# Reshaping a helical minibinder against an Hpt domain

The starting design was a 67-residue helical minibinder, modelled against an Hpt domain-containing protein from Litorivivens sp.

Target sequence: MIADDDYADLRIFFADEATECLNRCRAALTAFAAGEYTELTMGGVRRDFHNIKGTALSLPGLEVLGESAAQCERVAEALDRGQLAMNPGVLGLLNAGADYLAVQFQRVRASATPQAMPAVLWKKFEYCRDRILQLESAAPSSDPLSLDDELKSL

Starting binder sequence: LEEVMRQLVELKKFAKEVDVPAELLESLVRIIEPSYREGLDLDVVFGWAFRVVEKVGREIERERRRQ

Predicted starting complex, target first:
């Protein structure tokens, strides 16, 4: 139930910008998984999720998309910092998160209410969050953490 | 914070310079004020707000040139 209020045009402006941003992110994530060159770095992907998070959380009706972008940002940041190994499973997870968001921004552009992230996908992001938090409270390690075996079993 | 007020002044100045509707600017300000109180990343929100004003300003200028 998106309200026809003072923010309707702003949501559409944001949805257009976010869609372009997410398309670039998905292309970059696909290139990372293939070992191919791309101009957009993981730091850039993290920054794009951060921007989507901040703006979505500020717009009435889009808070669920901001929360979802925060999960994606956390994983991208951990990859960018070398806390997580840049393996196909976690890159695929991020790509799925970006795809979910792009679909929801098309709904927003059509004045439809955004849907929550599918539970299976959300569970994988929550697992990543918990493992990243454990790394932050544990003794430092030089080896990036690989999550691909666990993500397969979820 | 004094930086938030400075950026609001700059946003309002830019919106006036490119002649965007006052209603759009009011809506942007209404987003920024609660974002400040809730501790959201204001650099992100202002960055987006300036891009909105710039885009709308370009659309207004384009329409004027067609007339």

The binder's second helix lay against target Asp6, Tyr7 and Leu10, and the following loop reached target His50, Leu57 and Ser58. Its third helix ran from target Asn51 and Gly54 across a hydrophobic patch that included Phe13 and Phe14, with binder Arg51 forming a salt bridge to target Glu17.

All structures and effects described here were predicted by models, and none was checked by experiment. Each mutant carried one replacement and was compared with the template, meaning the best design up to that point.

## The second helix and the hydrophobic patch

Ser27Ala replaced a binder serine that hydrogen-bonded to the backbone of target Asp6. Predicted binding was improved, and the mutant became the template. The alanine gave up the hydrogen bond and packed against target Tyr7. A small nonpolar side chain probably suited this spot, and alanine's strong preference for helices may also have helped.

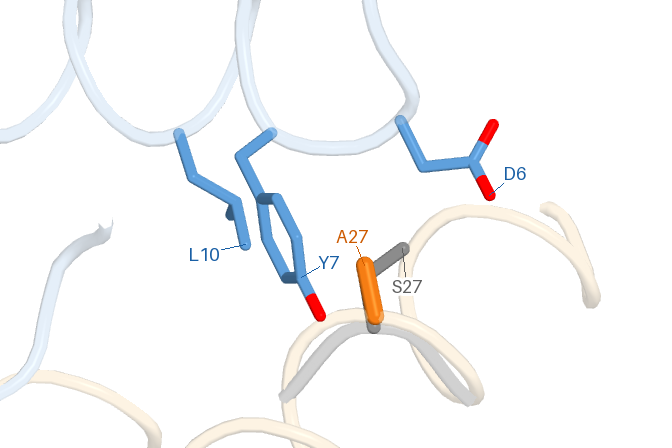
Ser27Ala beside target Asp6, Tyr7 and Leu10, with the old side chain in gray, the new one in orange and target residues in blue. Each close-up shows one of several predicted models, with close polar atoms joined by dashes; the discussion ignores those that don't recur across predictions.

Trp48Tyr changed a third-helix residue that rested on target Leu10, Phe14, Thr55 and Leu59. Predicted binding was greatly reduced, and no reliable arrangement of the complex emerged. Tyrosine kept an aromatic ring, but may have pushed its hydroxyl into a largely nonpolar site, where a polar group is costly to bury without a partner.

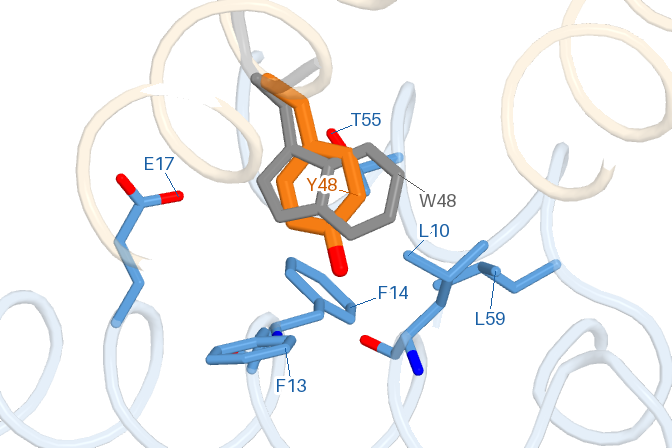
Trp48Tyr, overlaid on the template's pose, among target Leu10, Phe13, Phe14, Thr55 and Leu59.

Back on the second helix, Arg30Tyr replaced an arginine that lay against target Asp6 and formed a salt bridge with it. The result was a large reduction in predicted binding. The mutant could not be placed with confidence, so the cause was uncertain, though a bulky, rigid ring may have fitted poorly at this edge.

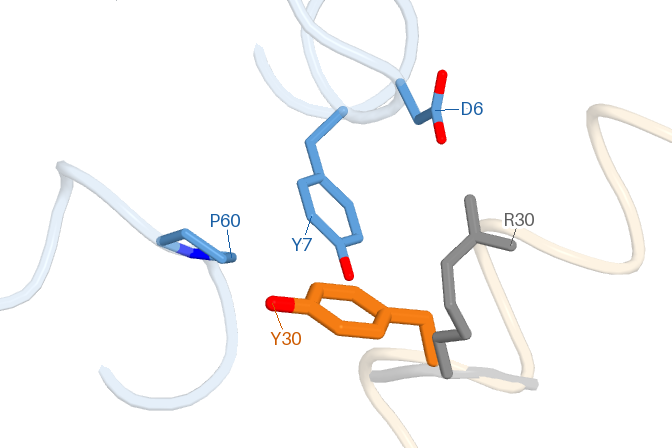
Arg30Tyr, overlaid on the template's pose, near target Asp6, Tyr7 and Pro60.

## The site facing target Asn51 and Gly54

Binder Val44 packed against target Asn51 and Gly54, and Val44Phe put an aromatic ring in its place. Predicted binding was sharply reduced, with no dependable pose. Because glycine lacks a side chain, a partner can come very close to the helix that carries it, and phenylalanine was probably too large for such a close approach.

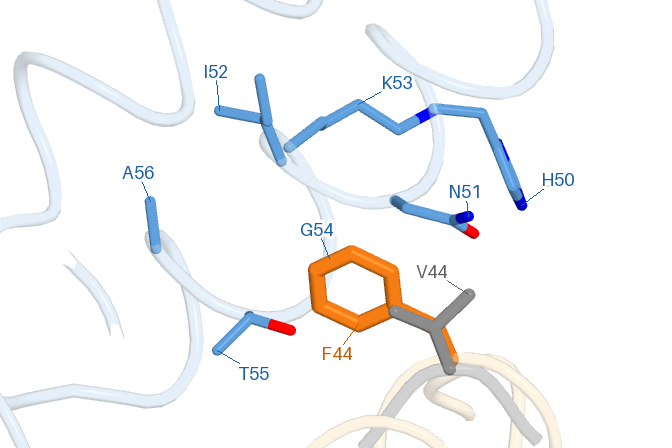
Val44Phe, overlaid on the template's pose, facing the target segment from His50 to Ala56.

Val44Tyr exchanged the same valine for a ring bearing a hydroxyl. Predicted binding was reduced, though less severely. The tyrosine touched target Asn51 but not Gly54, and contacts shifted elsewhere: binder Leu40 moved from target Leu57 to Gly54, and binder Trp48 reached target Glu17, while binder Arg30 and Ile31 lost their packing on target Asp6 and Ser58, respectively. This suggested that the binder had to shift to make room for the ring.

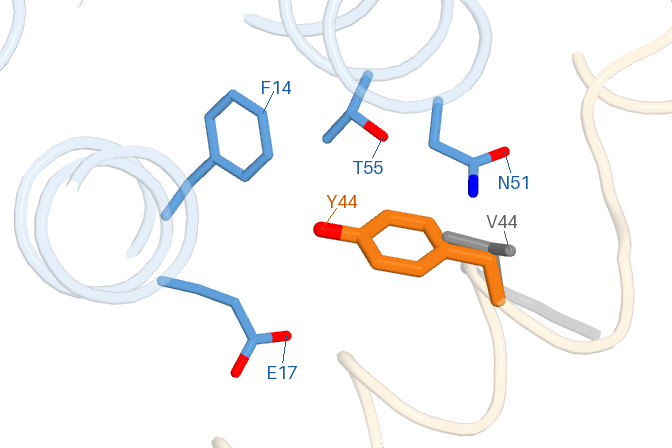
Val44Tyr near target Phe14, Glu17, Asn51 and Thr55, with the template overlaid on the mutant's pose.

## Positions on the first and third helices

Val4Ile added a methylene group to a first-helix residue that had no lasting contact with the target. Predicted binding was essentially unchanged, and the template was kept. Isoleucine also stayed clear of the target, as might be expected for a conservative replacement away from the interface.

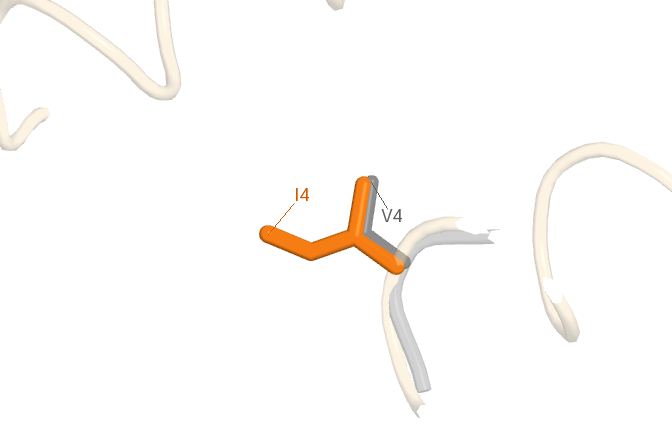
Val4Ile, with no target residue close enough to be drawn.

Glu59Arg reversed the charge of a third-helix residue that likewise made no consistent target contact. Predicted binding was greatly reduced, and the binder's placement became uncertain. The contacts did not explain this. The glutamate may have supported its own helix through nearby lysine and arginine residues, or the shift in overall charge may have mattered.

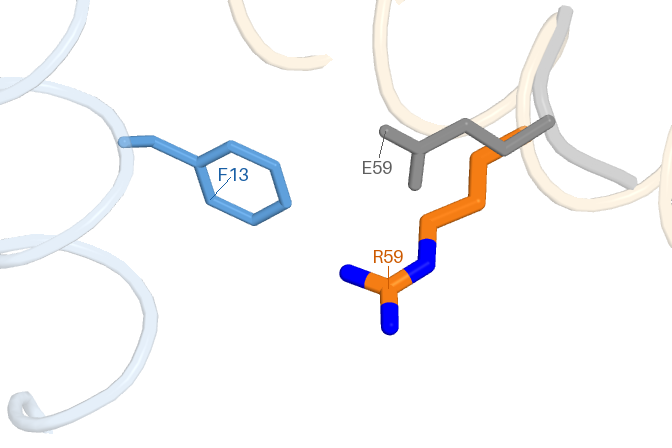
Glu59Arg, overlaid on the template's pose, near target Phe13.

## Around target Leu10

Leu24Ala shortened a second-helix leucine that had packed against target Leu10 in the starting design. A large reduction in predicted binding followed, and no trustworthy pose was found. The small methyl group probably left a gap, either against the target or between the binder's own helices.

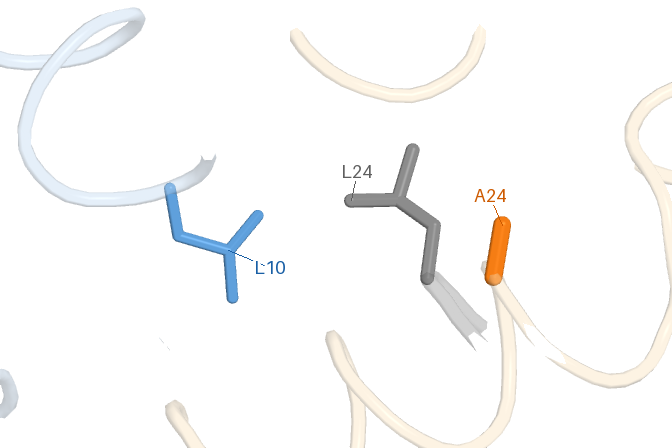
Leu24Ala, overlaid on the template's pose, opposite target Leu10.

One helical turn along, Leu28Met replaced another binder leucine resting on target Leu10. Predicted binding was strongly reduced. Methionine still touched Leu10, so the contacts alone did not account for the loss. Its flexible, unbranched chain may have filled the space less snugly than leucine did.

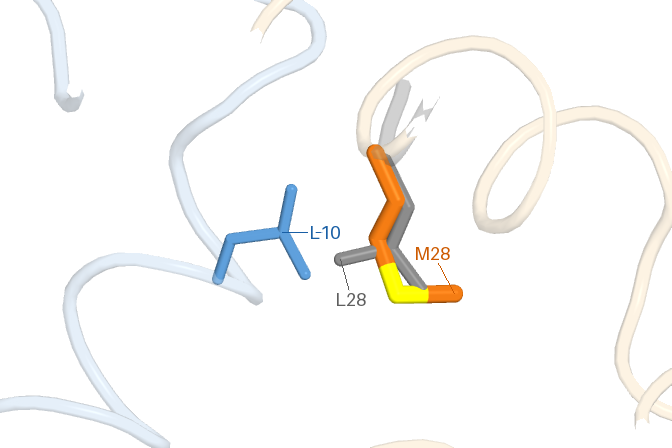
Leu28Met next to target Leu10.

Trp48Phe returned to the binder tryptophan lying on target Leu10, Phe14, Thr55 and Leu59. Predicted binding was greatly improved, and this mutant, which also carried Ala27, became the template. Phenylalanine kept those partners and added target Phe13, while binder Val45 took over from Ile31 in touching target Ser58. A compact, wholly nonpolar ring apparently settled into the patch better than the larger indole. Since tyrosine differs from phenylalanine only by its hydroxyl, that group became the likely reason for the earlier loss with Trp48Tyr.

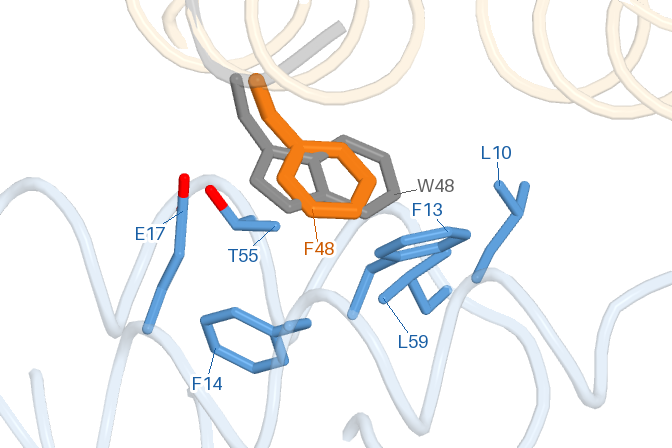
Trp48Phe among target Leu10, Phe13, Phe14, Thr55 and Leu59.

## The third helix and the loop before it

Val44Asn introduced a polar side chain of similar size where the binder's valine met target Asn51 and Gly54. Predicted binding was reduced by a wide margin. The asparagine hydrogen-bonded to target His50 and still touched Asn51, and binder Val52 picked up target Leu10, but the contact with Gly54 was gone. Together with the aromatic mutants, this suggested that position 44 needed to be both compact and nonpolar.

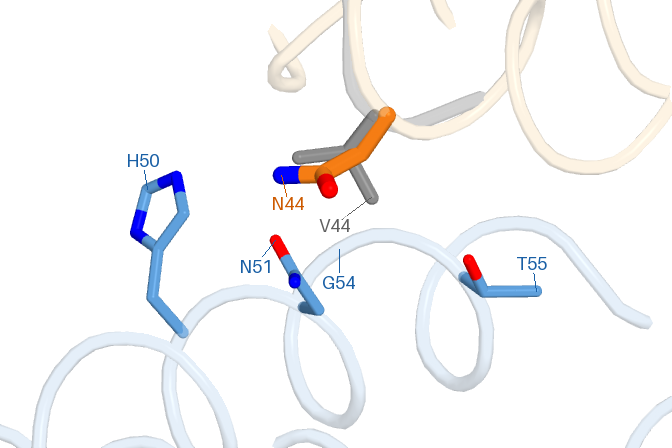
Val44Asn beside target His50, Asn51, Gly54 and Thr55.

Phe48Leu put an aliphatic side chain in place of the binder ring that spanned target Leu10, Phe13, Phe14, Thr55 and Leu59. Predicted binding was heavily reduced, and the complex had no well-defined pose. Hydrophobicity alone was apparently not enough, as leucine lacked the reach and flat face that a ring could offer the target's phenylalanines.

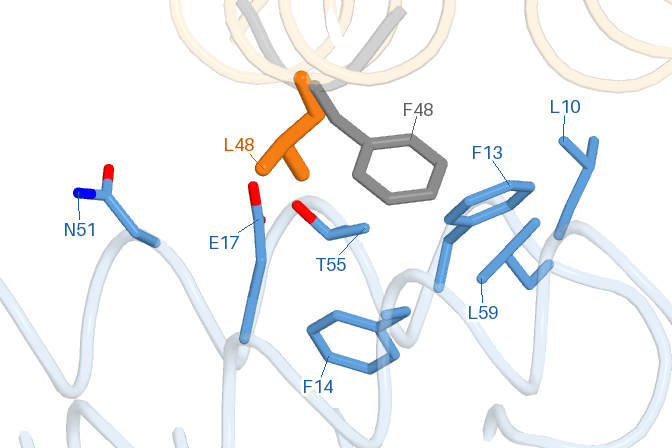
Phe48Leu, overlaid on the template's pose, among target Leu10, Phe13, Phe14, Thr55 and Leu59.

In the binder's loop, Asp41Glu lengthened a residue that packed against target His50 and hydrogen-bonded to it. Predicted binding was reduced. Glutamate still touched His50 but lost the hydrogen bond. Binder Ile31 replaced Leu40 as a contact for target Ser58, and binder Val52 reached target Leu10. With the charge preserved, the extra length probably put the carboxylate out of position.

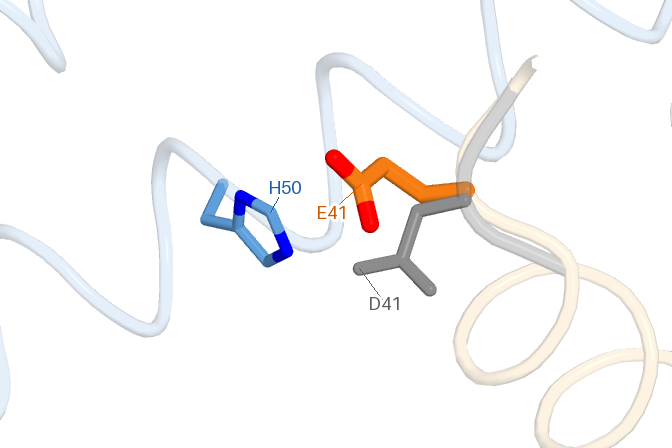
Asp41Glu next to target His50.

## Near target Tyr7 and His50

Arg30His replaced the binder arginine that, in this template, formed a salt bridge with target Asp6 and packed against Tyr7. Predicted binding was about unchanged, so the arginine stayed. Histidine only grazed Tyr7 and made no salt bridge, while binder Val52 gained contact with target Leu10. The salt bridge therefore seemed dispensable here. Tyrosine's greater bulk was a likelier explanation for the Arg30Tyr result than the lost charge, although the two mutants had different templates.

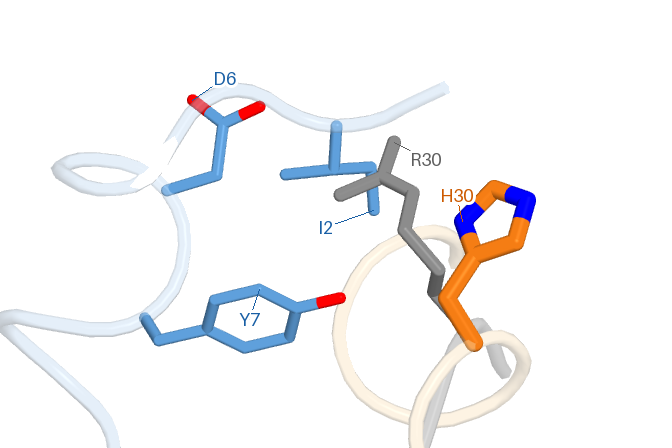
Arg30His near target Ile2, Asp6 and Tyr7.

Ile31Asp placed a carboxylate where the binder's isoleucine packed against target Tyr7 and Leu59. Predicted binding was greatly reduced, leaving no convincing pose. The replacement probably both removed hydrophobic packing and forced a charge into nonpolar surroundings.

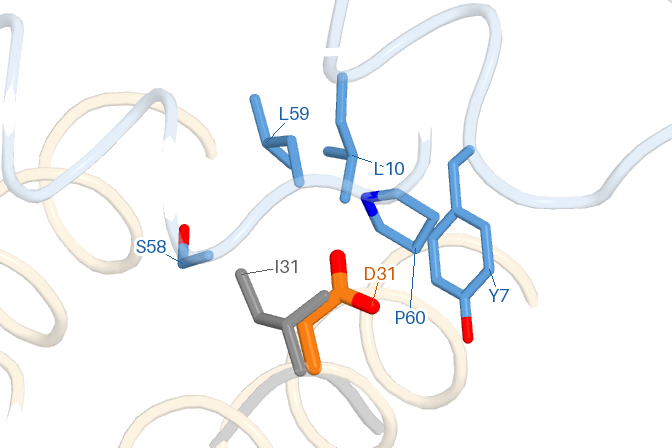
Ile31Asp, overlaid on the template's pose, near target Tyr7, Leu10, Ser58, Leu59 and Pro60.

Asp41Thr swapped the binder aspartate that hydrogen-bonded to target His50 for a short, neutral residue. This reduced predicted binding. Threonine touched His50 without hydrogen-bonding to it. Binder Leu40 came away from target Leu57 and Ser58, and binder Val45 also left Ser58. In exchange, binder Ile31 packed on Ser58, binder Ser35 hydrogen-bonded to it, and binder Val52 touched target Leu10. Both replacements at position 41 thus lost the bond to His50 and loosened Leu40, suggesting that aspartate helped hold the loop in place.

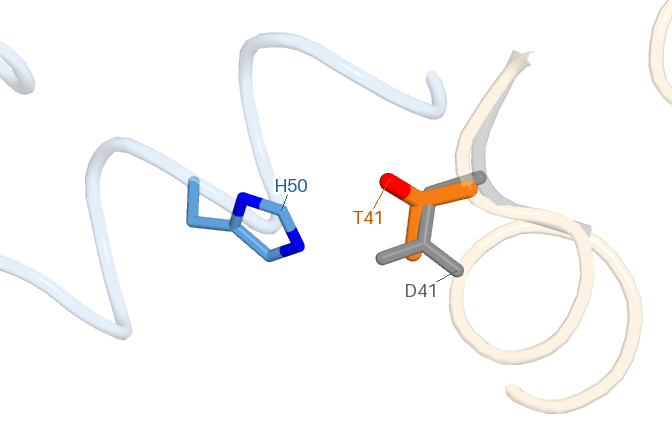
Asp41Thr next to target His50.

## The resulting design and what the target asks for

The best design overall was Ser27Ala+Trp48Phe. Its predicted binding was greatly improved over the start, and its interface was modelled with confidence.

Final binder sequence: LEEVMRQLVELKKFAKEVDVPAELLEALVRIIEPSYREGLDLDVVFGFAFRVVEKVGREIERERRRQ

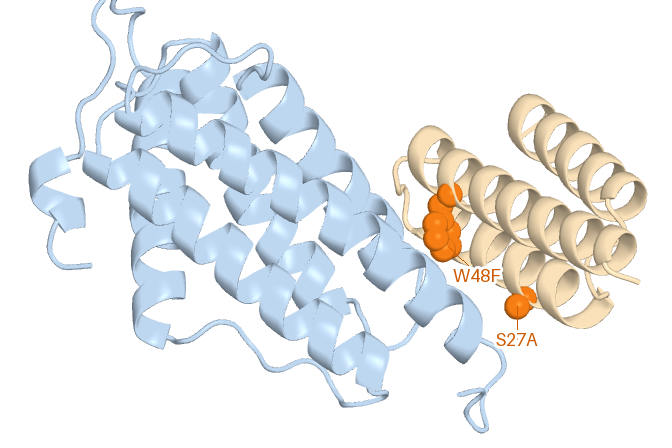
The whole final complex, with the target in pale blue, the binder in pale orange and the side chains that differ from the start as orange spheres.

The predictions favored a closely fitted nonpolar center. Binder position 48 did best with phenylalanine on the target patch formed by Leu10, Phe13, Phe14, Thr55 and Leu59. Around it, they favored alanine at 27 against target Tyr7 and Leu10, leucine at 28 against Leu10, and isoleucine at 31 against Tyr7 and Leu59. Toward the loop, the preferred binder residues were a compact valine at 44, over target Gly54, and aspartate at 41, hydrogen-bonded to target His50.

Binder position 30 accepted arginine or histidine. Binder Leu40, Val45, Arg51, Val52, Lys55 and Val56 also met the target but were never varied, so their preferences remained open.

The predictions argued against tyrosine or leucine at binder position 48, bulky or polar side chains at 44, a negative charge at 31, tyrosine at 30, methionine at 28, and glutamate or threonine at 41. They also favored keeping binder Leu24 and Glu59, even though neither made a steady target contact in the final model.